# Reading a minibinder interface on a Cucumis retrotransposon protein

The surface covered by this binder was a mostly helical face of a Cucumis retrotransposon protein, where arginines lay among methionines, valines and a tryptophan. The 64-residue minibinder met it mainly with its second and third helices. All structures and outcomes here were computed, and none was measured.

Target: MSIRPGCSSESRTSSSRSKKKRVDQTANTVEIIRNTMEYANNQLKVIAEGPNLQRQDERASRAEVVRQLQEVPELSTRDRVRLMWKIMRNIDDMKAFLEVPNELKLDYCMGILKDNA

Starting binder: QEAFRRLLSGRPPTAEDFFEAEDEFFDELDEAVEDGSDEEAAALERRYITFSRLYAAFRRRHAQ

Here is the predicted structure of the unmutated complex.
């Protein structure tokens, strides 16, 4: 059996012409499916990256809270740890702390500590 | 504290290592607030500061 790349492959060209008509419809269908799969894959990518970016933002906020607590010299180590416990699990609580002007941070922290049971 | 110790091993950490260390930190924070000594509180504070520096370096290496 000789391997003649043009001969046996190209004889399937005639068979491909009958299938070419259906292959054109199939190729159109395959293209629609491929485009749908690409869209779905892009949406999965966005979904996967969104939570990761949010977690990175939350972790950056926690680091900043700890840094700013260190900058309030009136707080004891126990007070800072209690504030970390109260603030750092809830992004809304962290944002509220971070938005307090530096001049008011001590008063804000003492208010949280008074409410701590 | 096992997960935090792995961050200090000197070998490249993974994102999972940081997730585990942070979860471990909050578990220990719960205990320290309730019954911890001043020494335990100080140690936890230092640990989170160190964790934060390690995580910032990790992010810089993987940021684009």
């Amino acid at each position: 059996m000789s391997i003649r790349p043009g001969c046996s492959s190209e004889s399937r060209t005639s068979s491909s012409r009958s299938k070419k008509k259906r292959v054109d419809q199939t190729a159109n269908t395959v293209e629609i499916i491929r485009n749908t799969m690409e869209y779905a894959n892009n949406q999965l990518k966005v979904i996967a990256e969104g939570p990761n970016l949010q977690r990175q933002d939350e972790r950056a906020s926690r680091a900043e809270v700890v840094r700013q607590l260190q900058e309030v010299p009136e707080l004891s180590t126990r007070d800072r740890v209690r504030l970390m416990w109260k603030i750092m699990r809830n992004i809304d609580d962290m944002k509220a702390f971070l938005e307090v002007p530096n001049e008011l941070k001590l008063d804000y922290c003492m208010g949280i500590l008074k409410d701590n049971a | 504290q096992e997960a935090f110790r792995r961050l200090l091993s000197g070998r490249p950490p993974t994102a999972e290592d940081f997730f585990e260390a942070e979860d471990e930190f909050f578990d220990e924070l719960d205990e320290a607030v309730e019954d911890g000594s001043d020494e335990e509180a100080a140690a936890l504070e230092r640990r989170y500061i160190t964790f934060s520096r390690l995580y910032a370096a990790f992010r810089r290496r993987h940021a684009q």

Each variant carried one substitution in the binder and was compared with the working design, meaning the best sequence up to that point.

## Helix 3 beside the target's Gln70

The first variant had valine in place of Ile49, and its predicted binding was stronger than that of the starting design. Isoleucine had packed against the target's Val66 and Gln70, which the smaller valine only grazed, while the binder's Phe19 picked up a contact with target Asn52. Trimming the side chain may have let the helices settle better, though the contacts gave no clear reason. Val49 joined the working design.

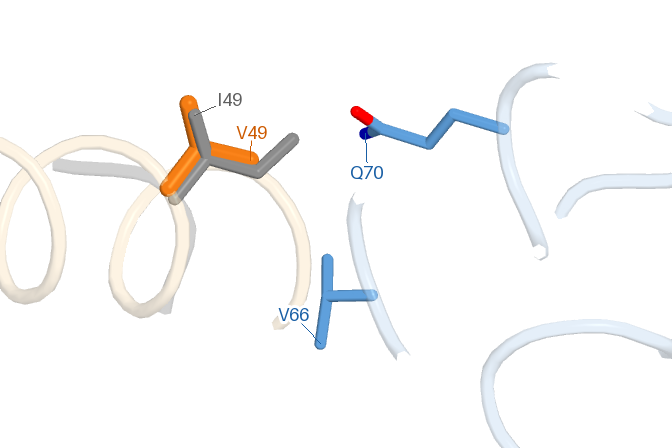
Valine in place of Ile49 near target Val66 and Gln70, with the old side chain gray, the new one orange and target residues blue. Dashes in these pictures mark polar contacts in a single prediction; the description keeps to bonds found in a majority of the models.

Glutamine in place of Glu45 gave a much worse predicted binder. The glutamate had hydrogen-bonded to the target's Gln70 and both packed and formed a salt bridge with its Arg80, whereas the variant could not be placed reliably. Glutamine is nearly the same shape but neutral, so the missing charge was the likely cause.

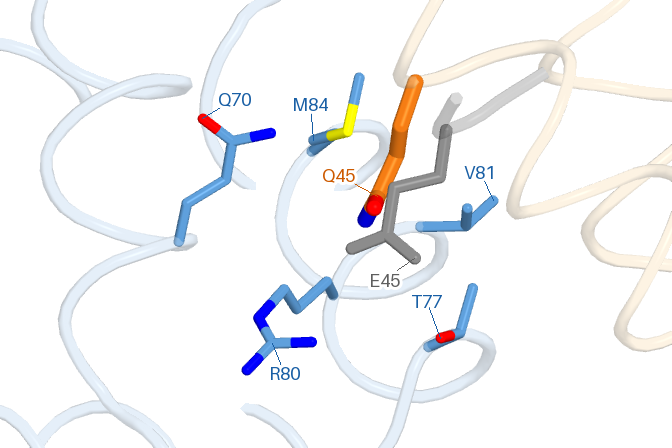
Glutamine in place of Glu45, with target Gln70, Thr77, Arg80, Val81 and Met84.

## Around the target's arginines and methionines

The sequence with methionine in place of Glu22 was predicted to bind far more loosely. Glu22 had lain against the target's Arg59 and Arg62, forming salt bridges with both. Methionine offers a flexible chain with no charge to pair with them, and no dependable complex emerged.

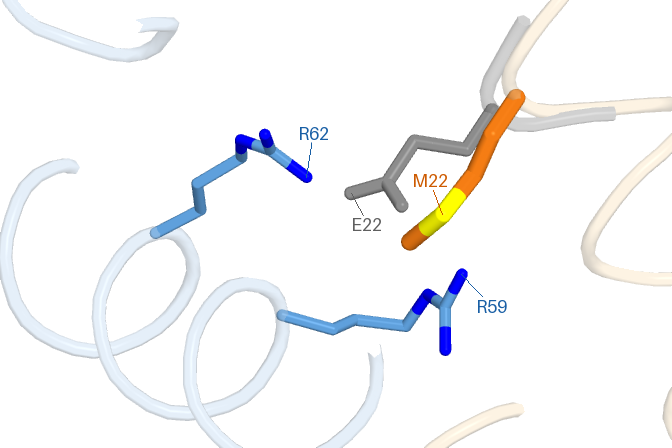
Methionine in place of Glu22, overlaid on the earlier design's pose beside target Arg59 and Arg62.

Relative to the working design, alanine in place of Phe25 greatly weakened the modelled association. The ring had rested on the target's Met84, a natural partner for an aromatic side chain. A lone methyl group probably left a gap there, and the binder's position became uncertain.

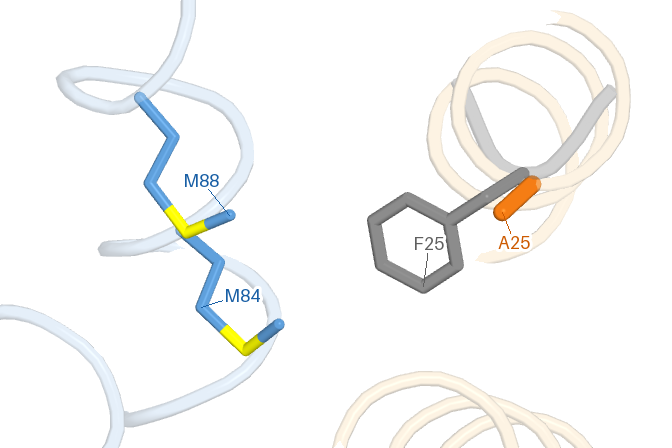
Alanine in place of Phe25, superimposed on the earlier pose with target Met84 and Met88.

Phenylalanine in place of Tyr48 made the design a poorer binder in the prediction. The new ring kept tyrosine's packing against target Arg62, Val66 and Met88, and also reached Met84, so the contacts did not explain the drop. The hydroxyl may have suited the polar surroundings of Arg62, but no hydrogen bond was seen for it.

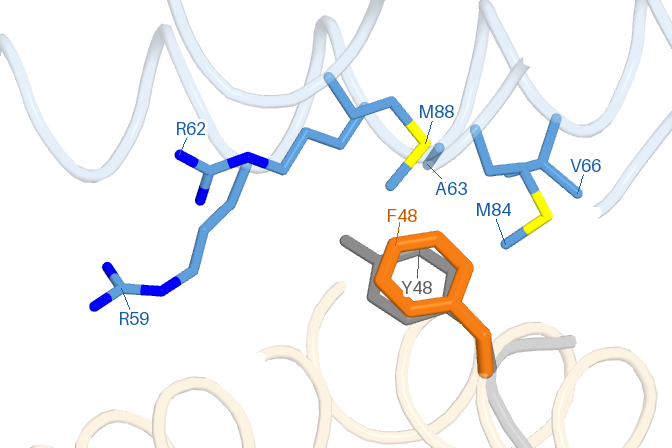
Phenylalanine in place of Tyr48 among target Arg59, Arg62, Ala63, Val66, Met84 and Met88.

For the variant with tyrosine in place of Glu22, computed binding was much weaker than the working design's. It had no trustworthy pose. An aromatic ring can stack on arginine, but that apparently could not replace the salt bridges to target Arg59 and Arg62.

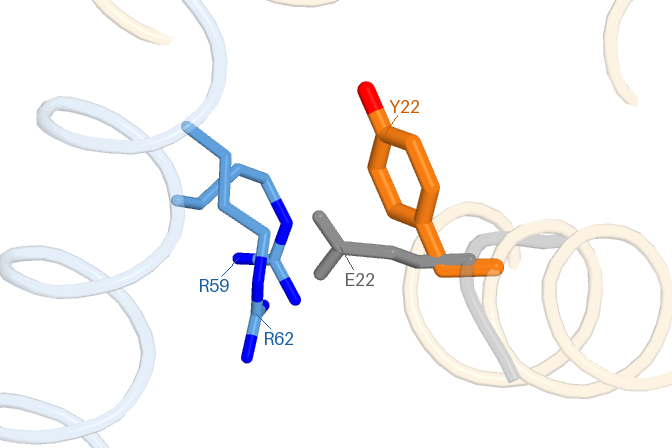
Tyrosine in place of Glu22, laid over the earlier pose next to target Arg59 and Arg62.

Phenylalanine in place of Asp38 produced a far worse binder in the model. The aspartate, at the start of helix 3, had touched the target's Arg78 and formed a salt bridge with it, while the variant's docking was unresolved. Losing that charge pair was a plausible cause, although aspartate also tends to stabilize the beginning of a helix.

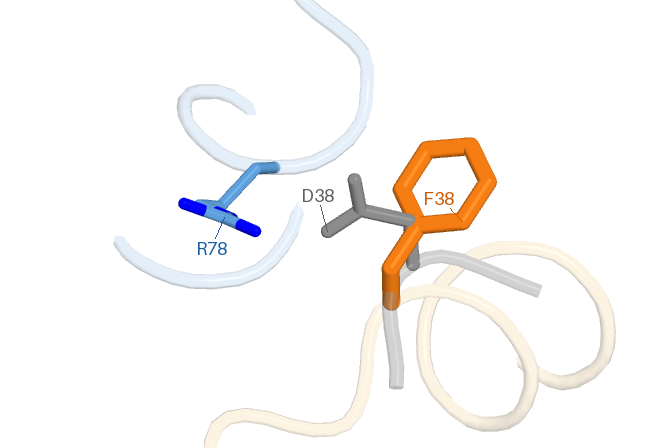
Phenylalanine in place of Asp38, set on the earlier pose with target Arg78.

The sequence carrying lysine in place of Glu22 was expected to bind much less tightly. No convincing complex was found. Lysine put a positive charge where glutamate had paired with target Arg59 and Arg62, presumably turning attraction into repulsion.

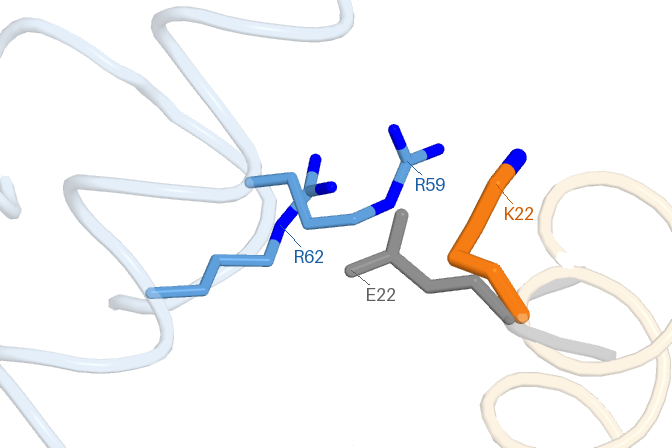
Lysine in place of Glu22, overlaid on the earlier pose by target Arg59 and Arg62.

## The target's Trp85 and the groove by Met88

Alanine in place of Val33 sharply weakened the predicted association. Valine had packed against the target's Arg82 and Trp85, and with alanine the arrangement of the chains was in doubt. The branched side chain probably supplied nonpolar bulk that alanine could not bring to the tryptophan ring.

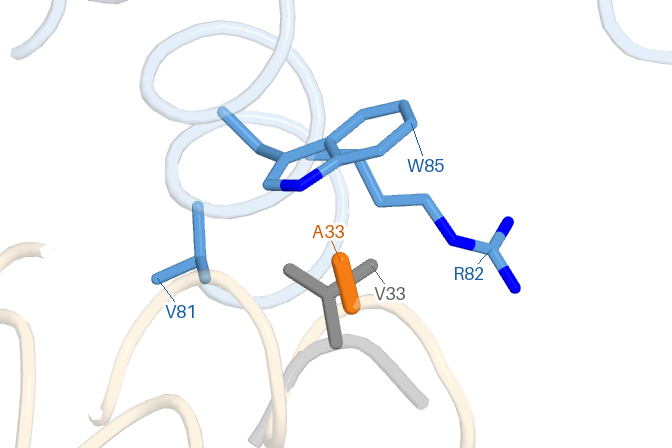
Alanine in place of Val33, with target Val81, Arg82 and Trp85.

Aspartate in place of Phe26 made for a far poorer predicted binder. Phe26 had packed against target Arg62, Met88 and Arg89, with a backbone hydrogen bond to Arg89, but the variant had no reliable placement. Two nearby arginines might seem to invite an acid, yet this position appeared to need a nonpolar surface against the methionine and the arginines' long stems.

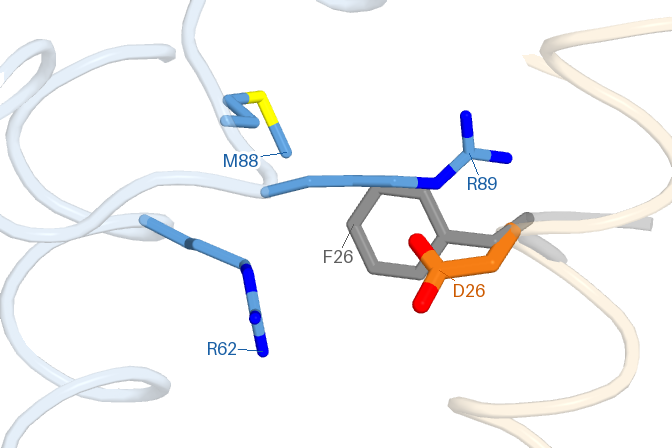
Aspartate in place of Phe26, superimposed on the earlier pose with target Arg62, Met88 and Arg89.

With tryptophan in place of Phe26, modelled binding was far weaker than the working design's. This complex was also uncertain, although the side chain remained aromatic. The space among target Arg62, Met88 and Arg89 may have fitted phenylalanine too closely to accept a double ring.

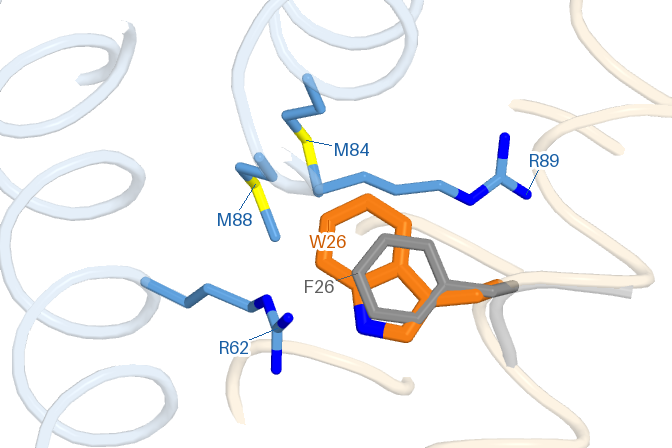
Tryptophan in place of Phe26, laid over the earlier pose with target Arg62, Met84, Met88 and Arg89.

Tryptophan in place of Glu22 gave a much worse binder by prediction. Again the salt bridges to target Arg59 and Arg62 had no substitute, and no credible pose resulted. Methionine, tyrosine, lysine and tryptophan all lack a negative charge, the simplest explanation for their shared result.

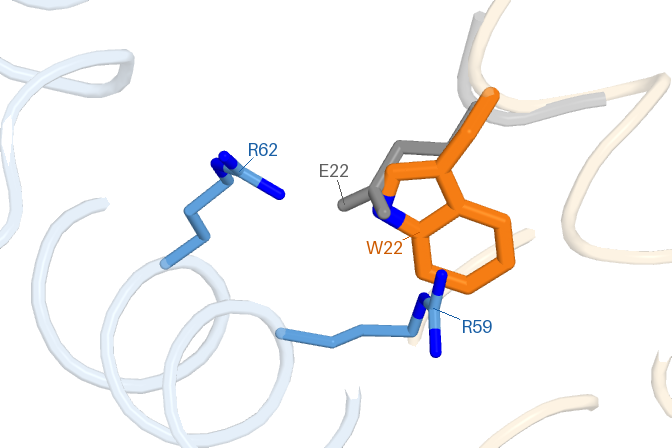
Tryptophan in place of Glu22, set on the earlier pose beside target Arg59 and Arg62.

The sequence with isoleucine in place of Tyr48 bound far more loosely in the model. Tyrosine had spanned target Arg62, Val66 and Met88, whereas this variant could not be positioned with confidence. Since phenylalanine had cost less, the reach and flat face of a ring seemed to matter beyond simple hydrophobicity.

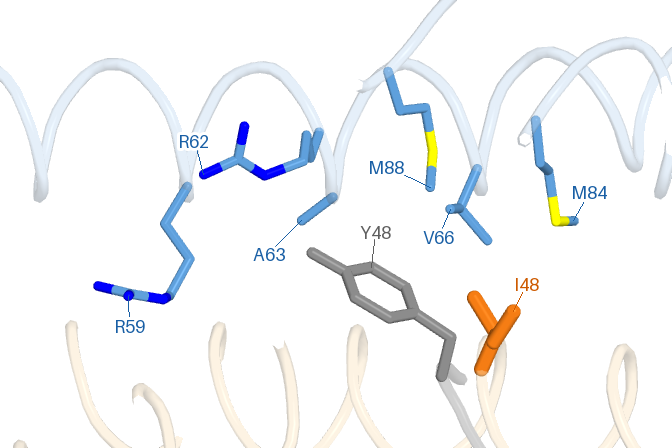
Isoleucine in place of Tyr48 among target Arg59, Arg62, Ala63, Val66, Met84 and Met88.

## Along helix 3 and the loop before it

Relative to the working design, leucine in place of Ala41 greatly strengthened the predicted association. Alanine had touched only the target's Val81, while leucine packed against both Val81 and Arg78, probably filling spare room. Elsewhere, binder Glu34 gained a salt bridge to target Arg82 and binder Ser52 met target Ala63, though binder Phe26 lost its backbone hydrogen bond to Arg89. Leu41 was carried forward alongside Val49.

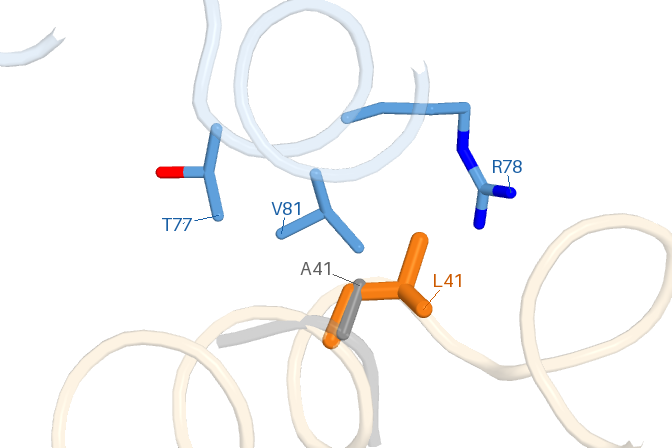
Leucine in place of Ala41, with target Thr77, Arg78 and Val81.

Tyrosine in place of Phe51 left the design a roughly equivalent binder in the prediction. The ring still packed on target Arg59 and its hydroxyl added a hydrogen bond, but the binder's Tyr55 lost its own bond to that arginine. One bond seemingly replaced the other, and the working design kept Phe51.

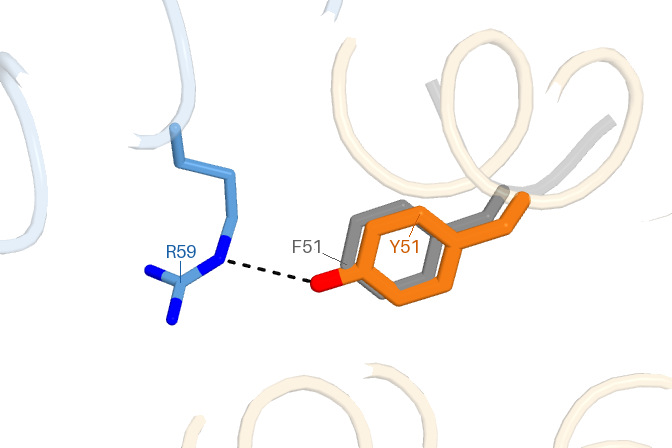
Tyrosine in place of Phe51 beside target Arg59.

The variant with aspartate in place of Glu45 had much weaker computed binding than the working design. Aspartate preserved the hydrogen bond to target Gln70 and the salt bridge to Arg80, but no longer packed against either. Binder Leu29 took over from Phe25 on target Met84, and binder Tyr55 lost its hydrogen bond to target Arg59. The shorter acid may have pulled the interface out of alignment. Together with the glutamine result, this suggested that length and charge both mattered.

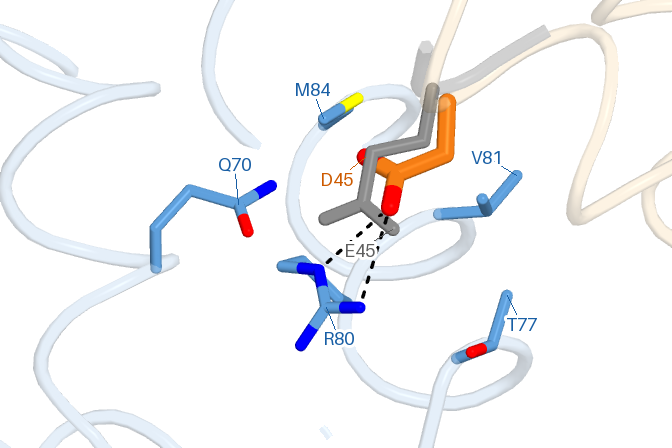
Aspartate in place of Glu45, with target Gln70, Thr77, Arg80, Val81 and Met84.

Leucine in place of Tyr55 yielded a far worse predicted binder. Leucine still packed on target Arg59, but could not make tyrosine's hydrogen bond. The binder's own Arg59 gained a hydrogen bond to the backbone of target Gln56, which apparently did not make up for losing the ring and hydroxyl.

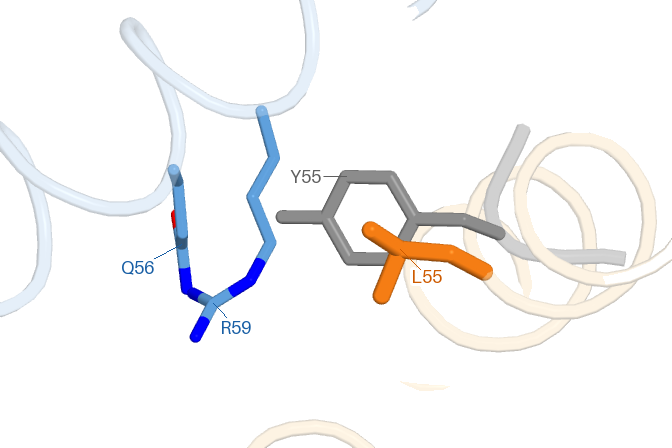
Leucine in place of Tyr55 near target Gln56 and Arg59.

The sequence with arginine in place of Gly36 was predicted to bind more loosely. This loop position kept its backbone hydrogen bond to target Arg78, but binder Val33 lost contact with target Arg82, and binder Ser52 with target Ala63. Arginine may have strained a turn suited to glycine, or added unwelcome charge near a positive surface. Gly36 stayed.

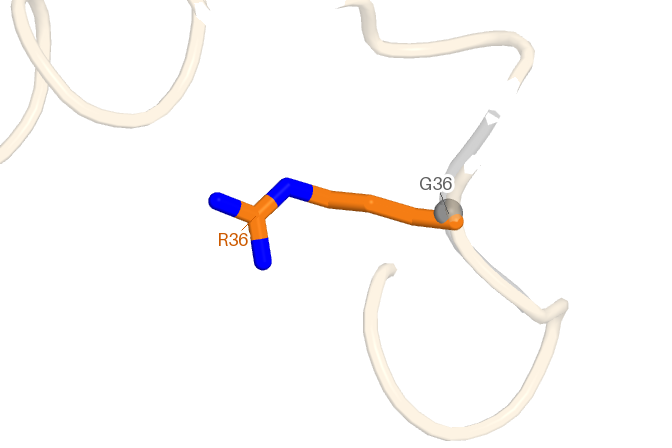
Close-up of arginine in place of Gly36, with no target residue near enough to be drawn.

## What this surface wants from a binder

The best design combined valine in place of Ile49 with leucine in place of Ala41. It had a confidently modelled interface and was predicted to bind far better than the starting sequence.

Final binder: QEAFRRLLSGRPPTAEDFFEAEDEFFDELDEAVEDGSDEELAALERRYVTFSRLYAAFRRRHAQ

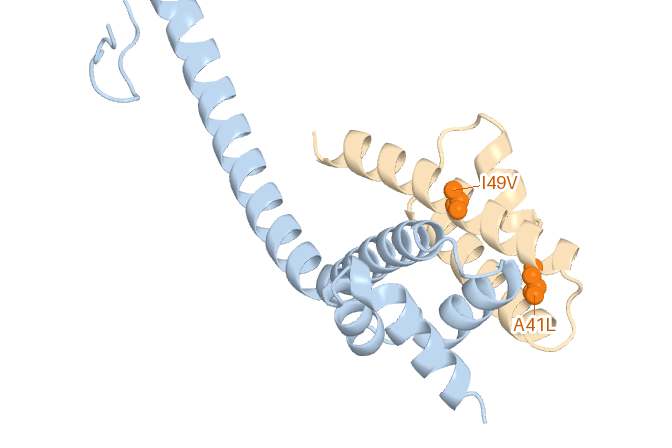
The whole final complex, with the target pale blue, the binder pale orange and the side chains that differ from the start as orange spheres.

The predictions favored acids facing the target's arginines: binder Glu22 at Arg59 and Arg62, Asp38 at Arg78, and the full length of Glu45 at Arg80. Binder Asp30 and Glu34 also formed salt bridges, though neither was varied.

Between those charges, they favored closely fitted packing: binder Phe25 on target Met84, Phe26 by Met88, Val33 on Trp85, and Tyr48 across Arg62, Val66 and the methionines. More bulk was preferred at binder position 41, with leucine, and less at 49, with valine. Facing target Arg59, the preference was for tyrosine at 55, with either phenylalanine or tyrosine at 51.

The changes to avoid, on these predictions, were removing or reversing the tested negative charges, shortening Glu45, shrinking the packing residues at 25, 33, 48 and 55, putting an acid or a larger ring at 26, and replacing the loop's Gly36 with arginine.